# Mutating a nanobody against the Clostridium protease Prp

The target was the ribosomal processing cysteine protease Prp from Clostridium: MIEAVFNKKSDNLVSVIIKGHAESVEQGYDMVCSAVSAISQSILIGITEVLKLNIKYSLEDGFLSFSLDGIDENDILKCQVLMKTMLLGLKSIEISFSEYIVVKEVEEV

The starting binder was this nanobody: QLQLVESGGGLVQAGGSMRLSCAASRNIFTTLMGWHRQAPGKQRELVAKINLRQPDYADSVKGRFTISRDNTKNTVYLQMNSLKVEDTAVYYCAAKPRVYEPAYWGQGTQVTVSS

The predicted pose of the binder on its target:
Amino acid sequence: MIEAVFNKKSDNLVSVIIKGHAESVEQGYDMVCSAVSAISQSILIGITEVLKLNIKYSLEDGFLSFSLDGIDENDILKCQVLMKTMLLGLKSIEISFSEYIVVKEVEEV
Amino acid sequence: QLQLVESGGGLVQAGGSMRLSCAASRNIFTTLMGWHRQAPGKQRELVAKINLRQPDYADSVKGRFTISRDNTKNTVYLQMNSLKVEDTAVYYCAAKPRVYEPAYWGQGTQVTVSS
């Protein structure tokens, strides 16, 4: 199962950790894994390469995380369209593949 | 399909330097790129990777090897300095378009470090 956890501060999504494997197929490409990585990496690219923001991130086999810690509030606000799009996109996958992905939102201090 | 061609391998004396290149058949700007190596009788091991702009290295090569990417040439480099005999291996370029996809592999290039 893939677990995607978004952290919120006030009304802002400020970080995400995605880990695990869907295991929706025994062999070959897992379409749930492919969809999750395509959405999440596209959003990260939007932040780093389109908005030109220098954020902390990690991309490993079966793992993706990034955080908006260390950038100012105006830049965090610029990211919210991307962050909310990612959240809703992954929730759309969860509707169809609820056995293979869970999307969580947690409030941070 | 993404194709990867390594070059720049050969024979080098211990303490020497060598630069490997990996030419990709398509744009690799957003692709997770890495170098792996396999010594005779050993398992293939990760040497260095670069995910977007963030490099990472195996402990055995940290401080001696540098991975870099030239976006205009669709090429990834491995600069190897202070080479040791134990660096002797076939070096493979690997590419993962996304974190959940299998890697694409090059055919490899031989690096031989003589004492």
């Amino acid at each position: 199962m893939i677990e995607a956890v978004f952290n919120k501060k006030s009304d802002n999504l400020v970080s995400v950790i995605i880990k695990g494997h869907a295991e929706s197929v025994e062999q070959g490409y897992d379409m749930v894994c492919s969809a999750v990585s395509a959405i999440s990496q596209s959003i990260l690219i939007g932040i780093t390469e389109v908005l030109k923001l220098n954020i902390k991130y990690s991309l490993e086999d079966g793992f993706l995380s990034f955080s908006l810690d260390g950038i100012d509030e105006n830049d965090i606000l610029k990211c919210q369209v991307l962050m909310k799009t990612m959240l809703l996109g992954l929730k759309s996958i969860e509707i169809s593949f609820s056995e293979y992905i869970v999307v969580k939102e947690v409030e941070e201090v | 399909q993404l194709q990867l061609v390594e070059s720049g391998g050969g024979l080098v004396q211990a303490g020497g330097s060598m630069r490997l290149s990996c030419a990709a058949s398509r744009n690799i700007f957003t692709t997770l790129m890495g170098w792996h190596r396999q010594a005779p009788g050993k398992q293939r091991e990760l040497v260095a990777k670069i995910n977007l702009r963030q490099p990472d290295y195996a402990d055995s090569v940290k401080g001696r090897f540098t991975i870099s990417r030239d976006n205009t040439k669709n090429t990834v480099y491995l600069q190897m300095n202070s080479l040791k005999v134990e660096d002797t291996a076939v070096y493979y370029c690997a590419a993962k378009p996304r974190v959940y996809e299998p890697a694409y592999w090059g055919q490899g290039t031989q690096v031989t470090v003589s004492s």

The site on Prp combined a helical stretch from Cys33 to Glu49, strand residues including Ile18, Tyr57, Leu59 and Leu64, and loops carrying Tyr29, Asp30 and Asp61. Of the nanobody's binding loops, CDR1 and CDR2 lay near target Ile45, Glu49 and Tyr57, while CDR3 reached toward target Ser37 and Gly62.

Every structure and outcome here was computed, and none was measured in an experiment. Numbering runs sequentially along each chain, not by an antibody scheme. All mutations were made in the binder, each time on the best design so far, called the template.

## Arg98 to Phe, Tyr100 to Arg

With Arg98 to Phe and Tyr100 to Arg installed, the nanobody was predicted to be an inferior binder. In CDR3, Arg98 had rested against the target helix, and Tyr100 among target Ile2, Cys33 and Gly62. The variant could not be placed reliably. Burying a charge where the ring had been may have been costly.

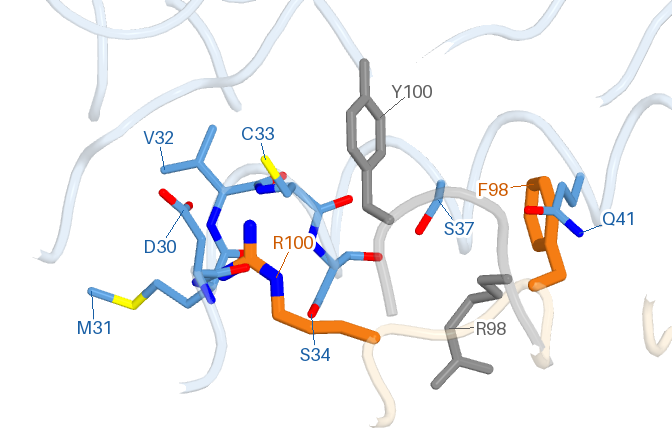
Tyr100 to Arg and Arg98 to Phe laid onto the earlier pose, with old side chains gray, new ones orange and target residues, including Cys33 and Ser37, blue. In every panel, a dashed line is a polar contact in that particular model; only those that persist from model to model count as bonds in the text.

## Phe29 to Lys, Lys49 to Tyr

Phe29 to Lys with Lys49 to Tyr appeared to impair predicted binding. Phe29 in CDR1 had leaned on target Glu49, and Lys49 in CDR2 had formed a salt bridge with target Glu60. Tyrosine cannot supply that charge, but without a dependable pose the cause stayed uncertain.

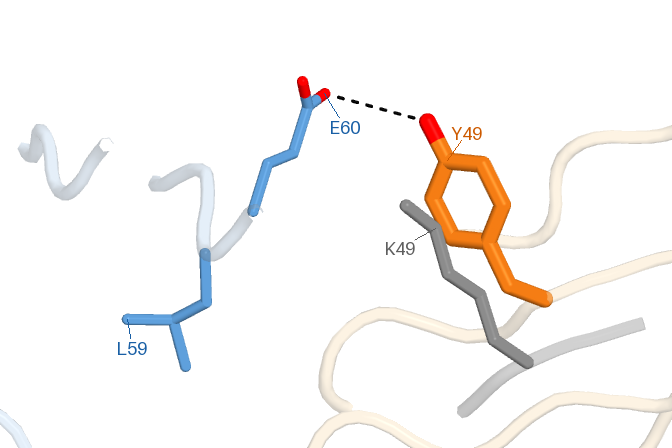
Lys49 to Tyr beside target Leu59 and Glu60.

## Arg98 to Asn, Pro102 to Val

The computed binding call for Arg98 to Asn with Pro102 to Val was a loss. Arg98 had covered target Ser37, Ala38 and Gln41, while Pro102 met target Tyr29. No trustworthy pose emerged. A shorter polar side chain and the loss of proline's rigidity may have unsettled CDR3.

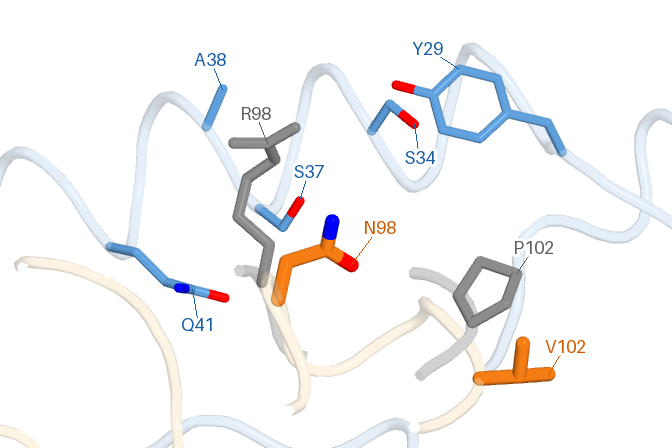
Arg98 to Asn and Pro102 to Val near target Tyr29, Ser37 and Gln41.

## Thr30 to Ile, Arg98 to Leu, Tyr100 to Phe

Carrying Thr30 to Ile, Arg98 to Leu and Tyr100 to Phe, the design was modelled as a roughly equivalent binder. Ile30 kept the contact with target Ile45, and Leu98 met target Ser34 and Ser37. Phe100 gave up a hydrogen bond to target Gly20 but reached a pocket lined by target Ile18, Val36, Phe63 and Leu64. Contacts lost at target Leu59 and Glu60 may have offset this. The starting design remained the template.

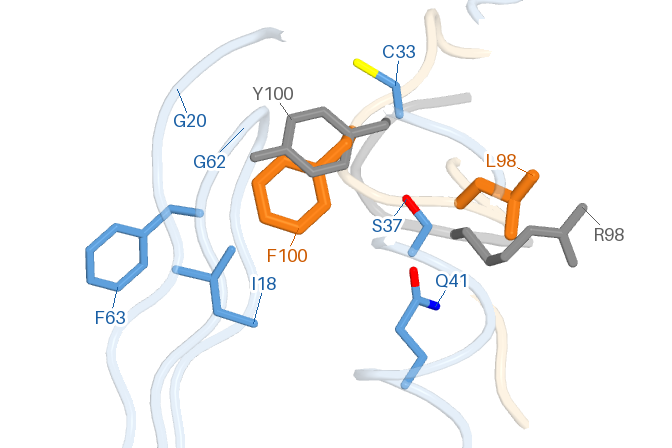
Tyr100 to Phe and Arg98 to Leu with target Ile18, Ser37 and Phe63.

## Lys96 to Arg, Tyr100 to Phe

Lys96 to Arg with Tyr100 to Phe appeared to improve predicted binding greatly. Arg96 in CDR3 preserved the salt bridge to target Asp61 and added packing against it, as arginine's broad, flat tip allows. Phe100 again entered the hydrophobic pocket, where a ring without a hydroxyl is plausibly easier to bury, and its backbone hydrogen-bonded to target His21 and Ser37. Neither mutation was tested alone, and both passed into the new template.

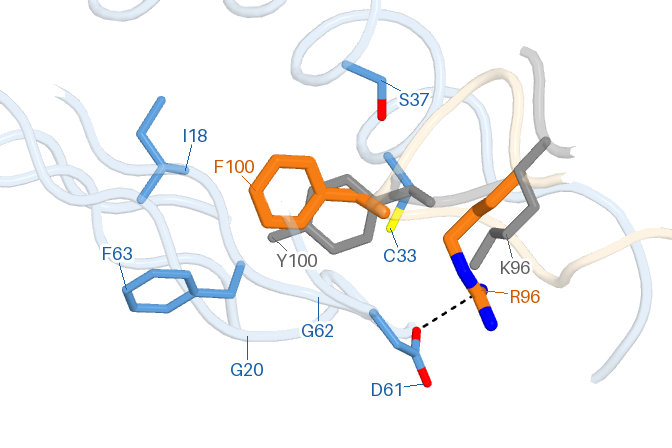
Tyr100 to Phe and Lys96 to Arg with target Ile18, Asp61 and Phe63.

## Phe29 to Leu, Phe100 to Ile

For Phe29 to Leu with Phe100 to Ile, the predicted result was a large loss. One aromatic ring had touched target Glu49 and the other had filled the pocket. The model found no convincing placement without them. Isoleucine, shorter and branched near the backbone, may have been unable to fill that space.

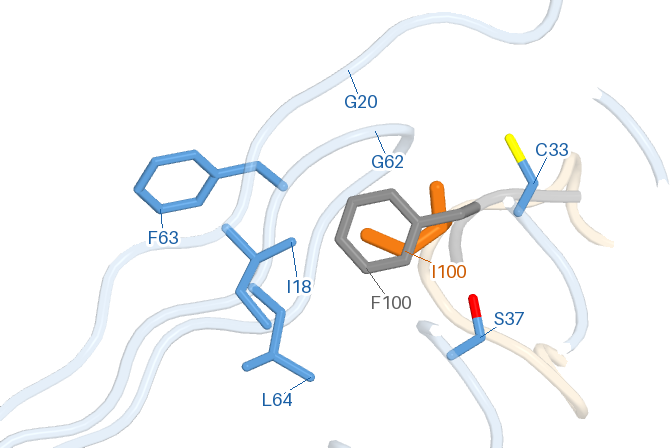
Phe100 to Ile among target Ile18, Cys33 and Leu64.

## Leu52 to Ile, Pro97 to Gln, Arg98 to Thr

With Leu52 to Ile, Pro97 to Gln and Arg98 to Thr, the binder was expected to be far inferior. Leu52 had contacted target Leu44 and Tyr57, the Pro97 backbone had bonded to target Gln41, and Arg98 had lain over target Ser34 and Ser37. The new pose was too uncertain to interpret, though replacing proline could have loosened CDR3.

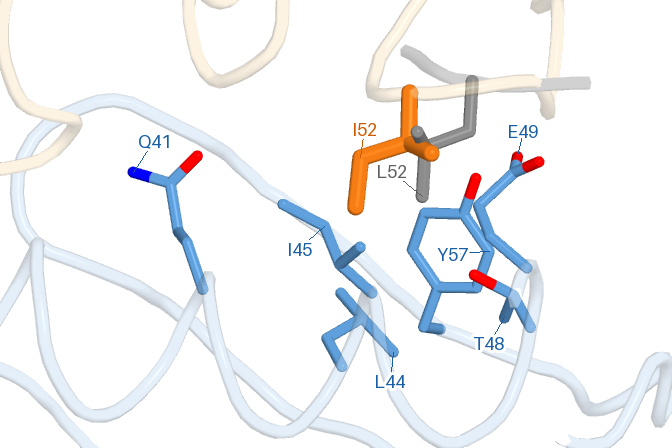
Leu52 to Ile near target Leu44, Ile45 and Tyr57.

## Asn51 to Phe, Arg98 to Leu, Val99 to Ile

Together, Asn51 to Phe, Arg98 to Leu and Val99 to Ile appeared to strengthen modelled binding. Phe51 in CDR2 kept its backbone bond to target Tyr57 and extended its packing from target Leu59 to Leu44 and Tyr57, a nonpolar patch suited to a ring. Leu98 retained arginine's contacts, while Ile99 added target Ser37, Glu60 and Leu64. Broader hydrophobic coverage probably helped, and all three mutations joined the template.

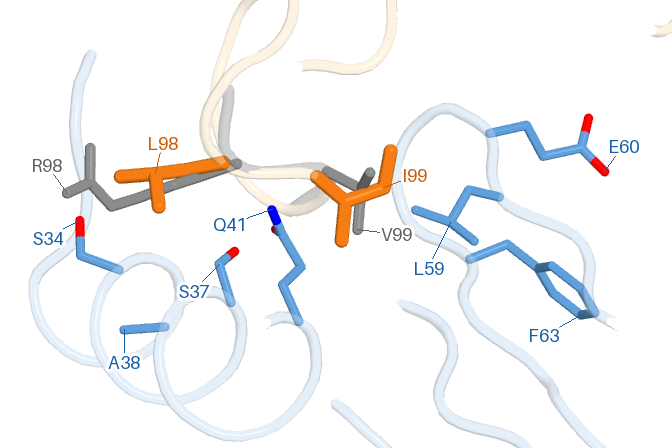
Val99 to Ile and Arg98 to Leu with target Ser37, Gln41 and Leu59.

## Leu52 to Glu, Arg96 to Val

The prediction for Leu52 to Glu with Arg96 to Val was a loss of binding strength. Leu52 had been resting on target Glu49, so Glu52 brought like charges together, despite gaining a hydrogen bond to target Thr48. Val96 lost the salt bridge to target Asp61. Both changes seemed ill suited to these acidic neighbours.

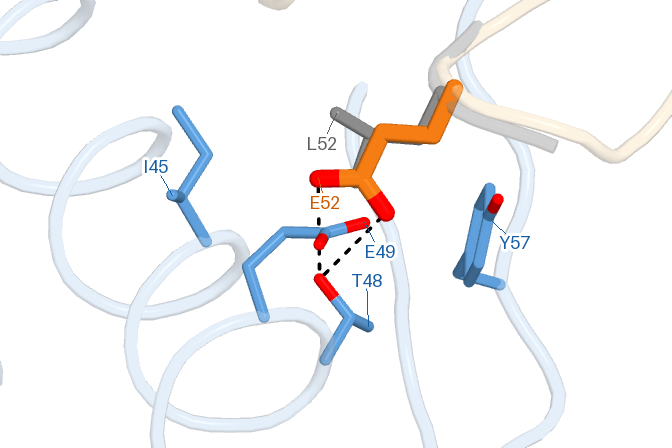
Leu52 to Glu beside target Thr48 and Glu49.

## Phe100 to Gln, Tyr104 to Phe

Once Phe100 to Gln and Tyr104 to Phe were installed, the design was predicted to bind far more weakly. Gln100 made hydrogen bonds to target Gly20 and Ser37 but no longer reached target Ile18, Val36, Phe63 or Leu64. Phe104 lacked the hydroxyl that had bonded to target Tyr29. The new polar contacts apparently could not repay these losses.

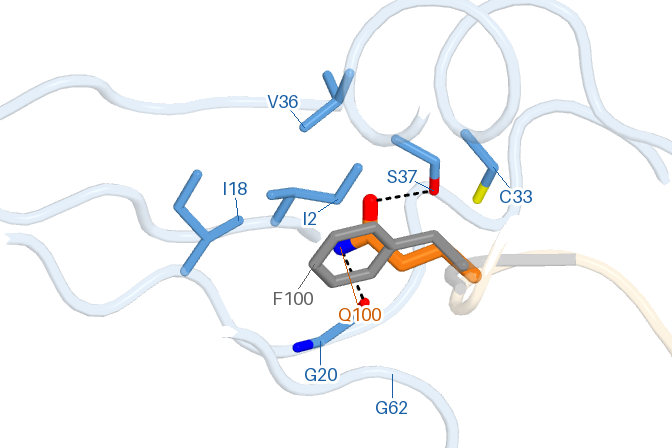
Phe100 to Gln among target Ile18, Gly20 and Ser37.

## Arg53 to Phe, Ile99 to Met

Arg53 to Phe with Ile99 to Met appeared to weaken computed binding. In CDR2, Phe53 traded a salt bridge with target Glu49 for a glancing touch on target Tyr57. Met99 kept backbone bonds to target Gln41 and Gly62 but lost target Ser37, Glu60 and Leu64, perhaps because its flexible chain fitted less snugly.

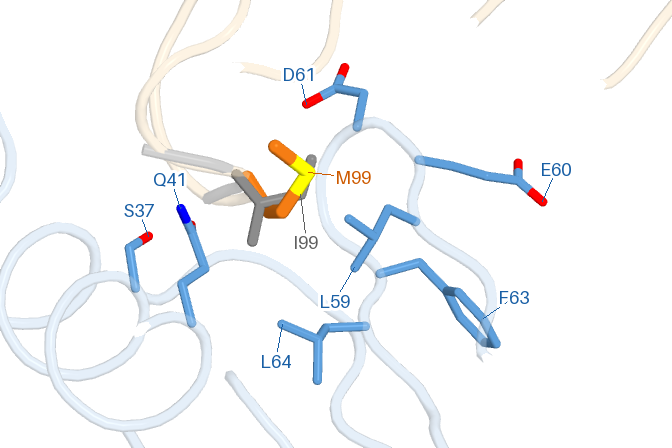
Ile99 to Met near target Gln41, Leu59 and Leu64.

## Glu101 to Leu, Pro102 to Ser

The modelled binding call for Glu101 to Leu with Pro102 to Ser was essentially no change. Leu101 in CDR3 stayed against target Asp30, Cys33 and Ser34 without glutamate's hydrogen bonds, and Ser102 let go of target Gly28. Those interactions seemed to matter little, and the template was kept.

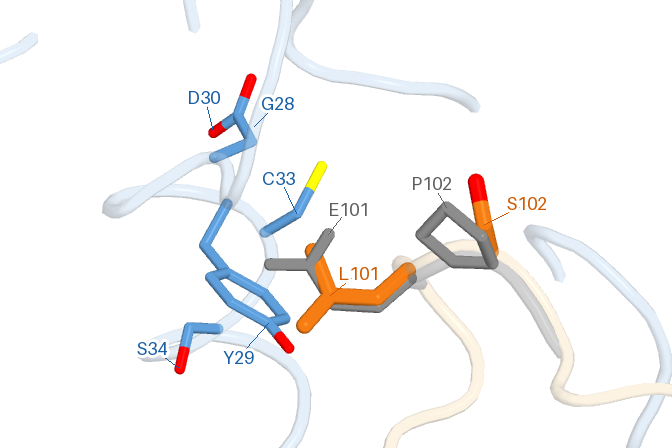
Glu101 to Leu and Pro102 to Ser by target Gly28, Asp30 and Ser34.

## Thr31 to Ile, Glu101 to Gly

With Thr31 to Ile and Glu101 to Gly in place, the binder was predicted to be about equivalent. Position 31 in CDR1 had no consistent target contact before or after. Gly101 shed glutamate's contacts and only grazed target Ser37, while binder Tyr104 lost its bond to target Tyr29. Even a well-connected side chain could apparently be dispensable. Neither mutation was retained.

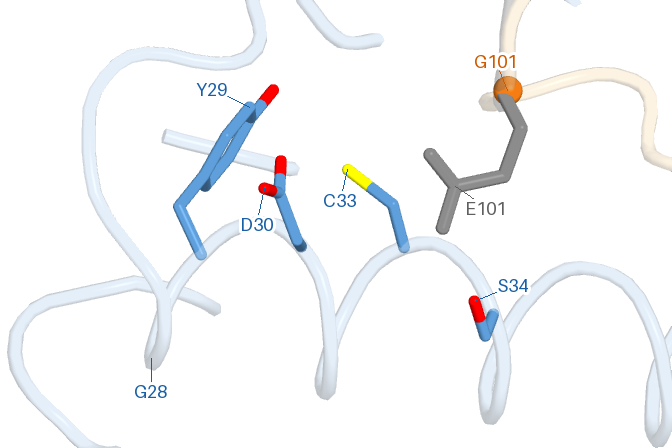
Glu101 to Gly near target Tyr29, Asp30 and Ser34.

## Pro97 to Asn, Ile99 to Gln, Tyr104 to Trp

Pro97 to Asn, Ile99 to Gln and Tyr104 to Trp appeared to impair predicted binding severely. Asn97 preserved the backbone bond to target Gln41. Gln99 bonded to the backbone of target Glu60 but lost target Leu64 and the bonds to target Ser37 and Gly62. Trp104 lost target Tyr29, but that bond had already seemed expendable, making the polar residue at 99 a likelier cause.

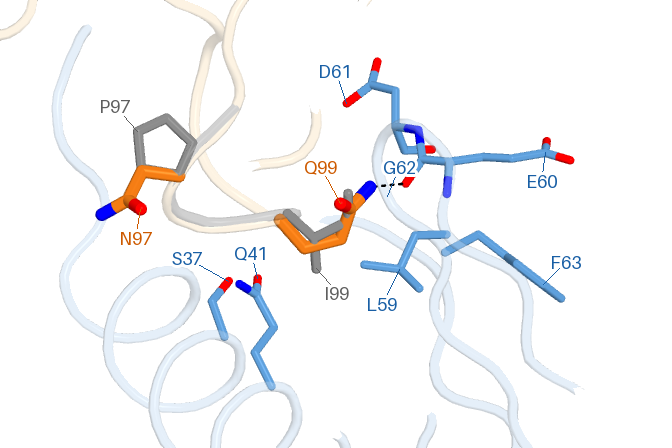
Ile99 to Gln and Pro97 to Asn with target Gln41, Glu60 and Gly62.

## Thr30 to His, Leu52 to Ile

The computed verdict on Thr30 to His with Leu52 to Ile was a loss. His30 still touched target Ile45, and Ile52 still touched target Glu49, so the contacts did not explain the decline.

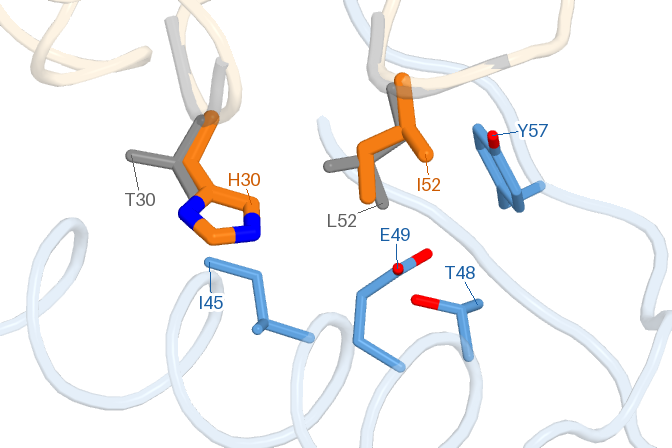
Leu52 to Ile and Thr30 to His beside target Ile45 and Glu49.

## Ile99 to Leu, Phe100 to Ser

Bearing Ile99 to Leu and Phe100 to Ser, the design was modelled as a much poorer binder. Ser100 reached only target Cys33 and Ser34, and Leu99 lost the backbone pairing with target Gly62. Binder Arg96 also parted from target Asp61, suggesting that the disturbance spread beyond the vacated pocket.

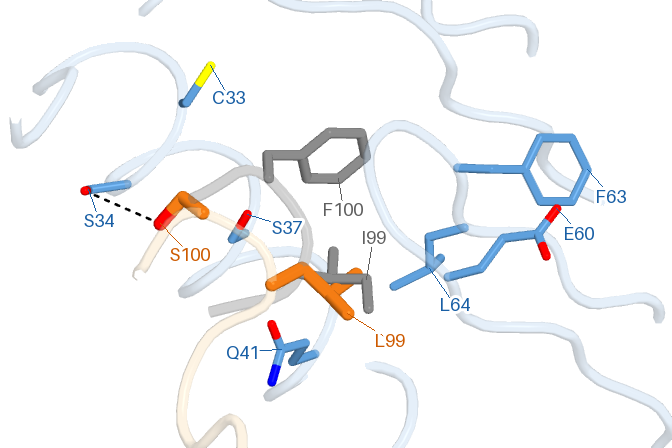
Phe100 to Ser and Ile99 to Leu with target Cys33, Ser34 and Leu64.

## Arg53 to Pro, Glu101 to Arg

Arg53 to Pro with Glu101 to Arg appeared to have little effect on predicted binding. Pro53 gave up the salt bridge to target Glu49, while Arg101 formed one with target Asp30. The changes may have cancelled, or neither may have mattered much. The template stood.

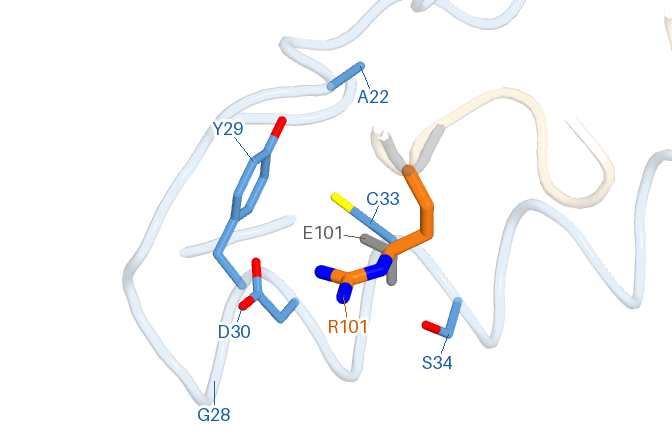
Glu101 to Arg near target Asp30, Cys33 and Ser34.

## Arg96 to His, Pro97 to Asn, Phe100 to Met

The binding prediction for Arg96 to His, Pro97 to Asn and Phe100 to Met was a heavy loss. His96 merely brushed target Asp61, though Asn97 still bonded to target Gln41. Met100 reached target Ile18 and Val36 but missed Phe63 and Leu64. The broken salt bridge and less complete pocket packing may both have contributed.

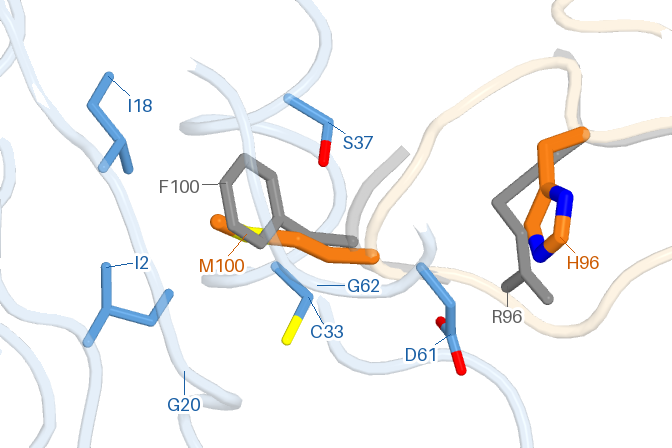
Phe100 to Met and Arg96 to His with target Ile18, Cys33 and Asp61.

## Phe51 to Tyr, Ile99 to Val

With Phe51 to Tyr and Ile99 to Val installed, the nanobody was predicted to be a superior binder. Tyr51 kept the ring's contacts with target Leu44, Tyr57 and Leu59. Val99, the starting residue, dropped target Ser37 and Glu60 but held target Gln41, Leu59, Gly62 and Leu64. Binder Leu52 gained target Ile45, and binder Arg53 regained a backbone bond to target Tyr57, so CDR2 may have settled more comfortably. Both mutations were kept.

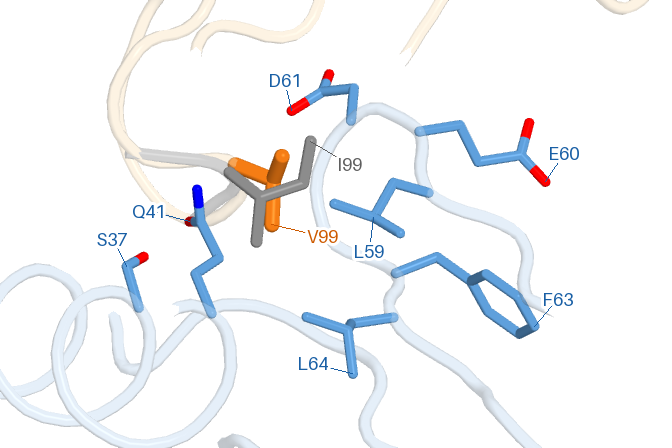
Ile99 to Val near target Gln41, Leu59 and Leu64.

## What Prp wants from a binder

That last design was the best overall, predicted to bind far better than the start, and differed from it by Asn51 to Tyr, Lys96 to Arg, Arg98 to Leu and Tyr100 to Phe: QLQLVESGGGLVQAGGSMRLSCAASRNIFTTLMGWHRQAPGKQRELVAKIYLRQPDYADSVKGRFTISRDNTKNTVYLQMNSLKVEDTAVYYCAARPLVFEPAYWGQGTQVTVSS

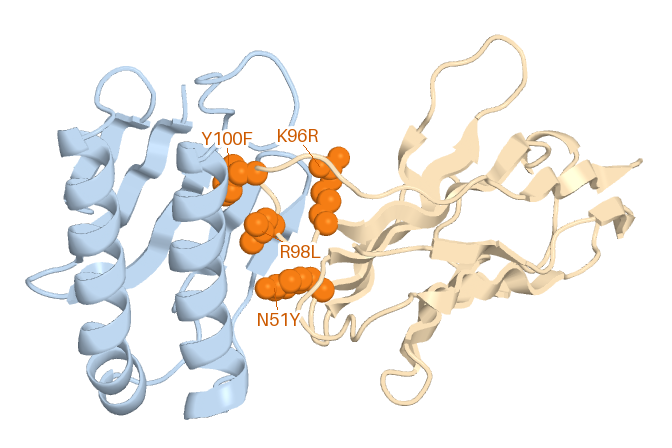
The whole final complex, with Prp pale blue, the binder pale orange and side chains that differ from the start as orange spheres.

Because mutations came in groups, preferences at single positions remained inferences. The predictions favored a hydrophobic core in CDR3: Phe100 in the pocket formed by target Ile18, Val36, Phe63 and Leu64, with valine or isoleucine at 99 and its backbone bonded to target Gln41 and Gly62. They also favored arginine at binder position 96 facing target Asp61, and an aromatic ring at 51 over target Leu44, Tyr57 and Leu59. The best designs kept binder Leu52 and Pro97 and accommodated leucine at 98, while position 101 tolerated very different side chains.

The predictions argued against replacing the ring at binder position 100, even with another hydrophobic residue, and against methionine, glutamine or leucine at 99. They also disfavored designs that placed an acid beside target Glu49 or removed the positive charge facing target Asp61.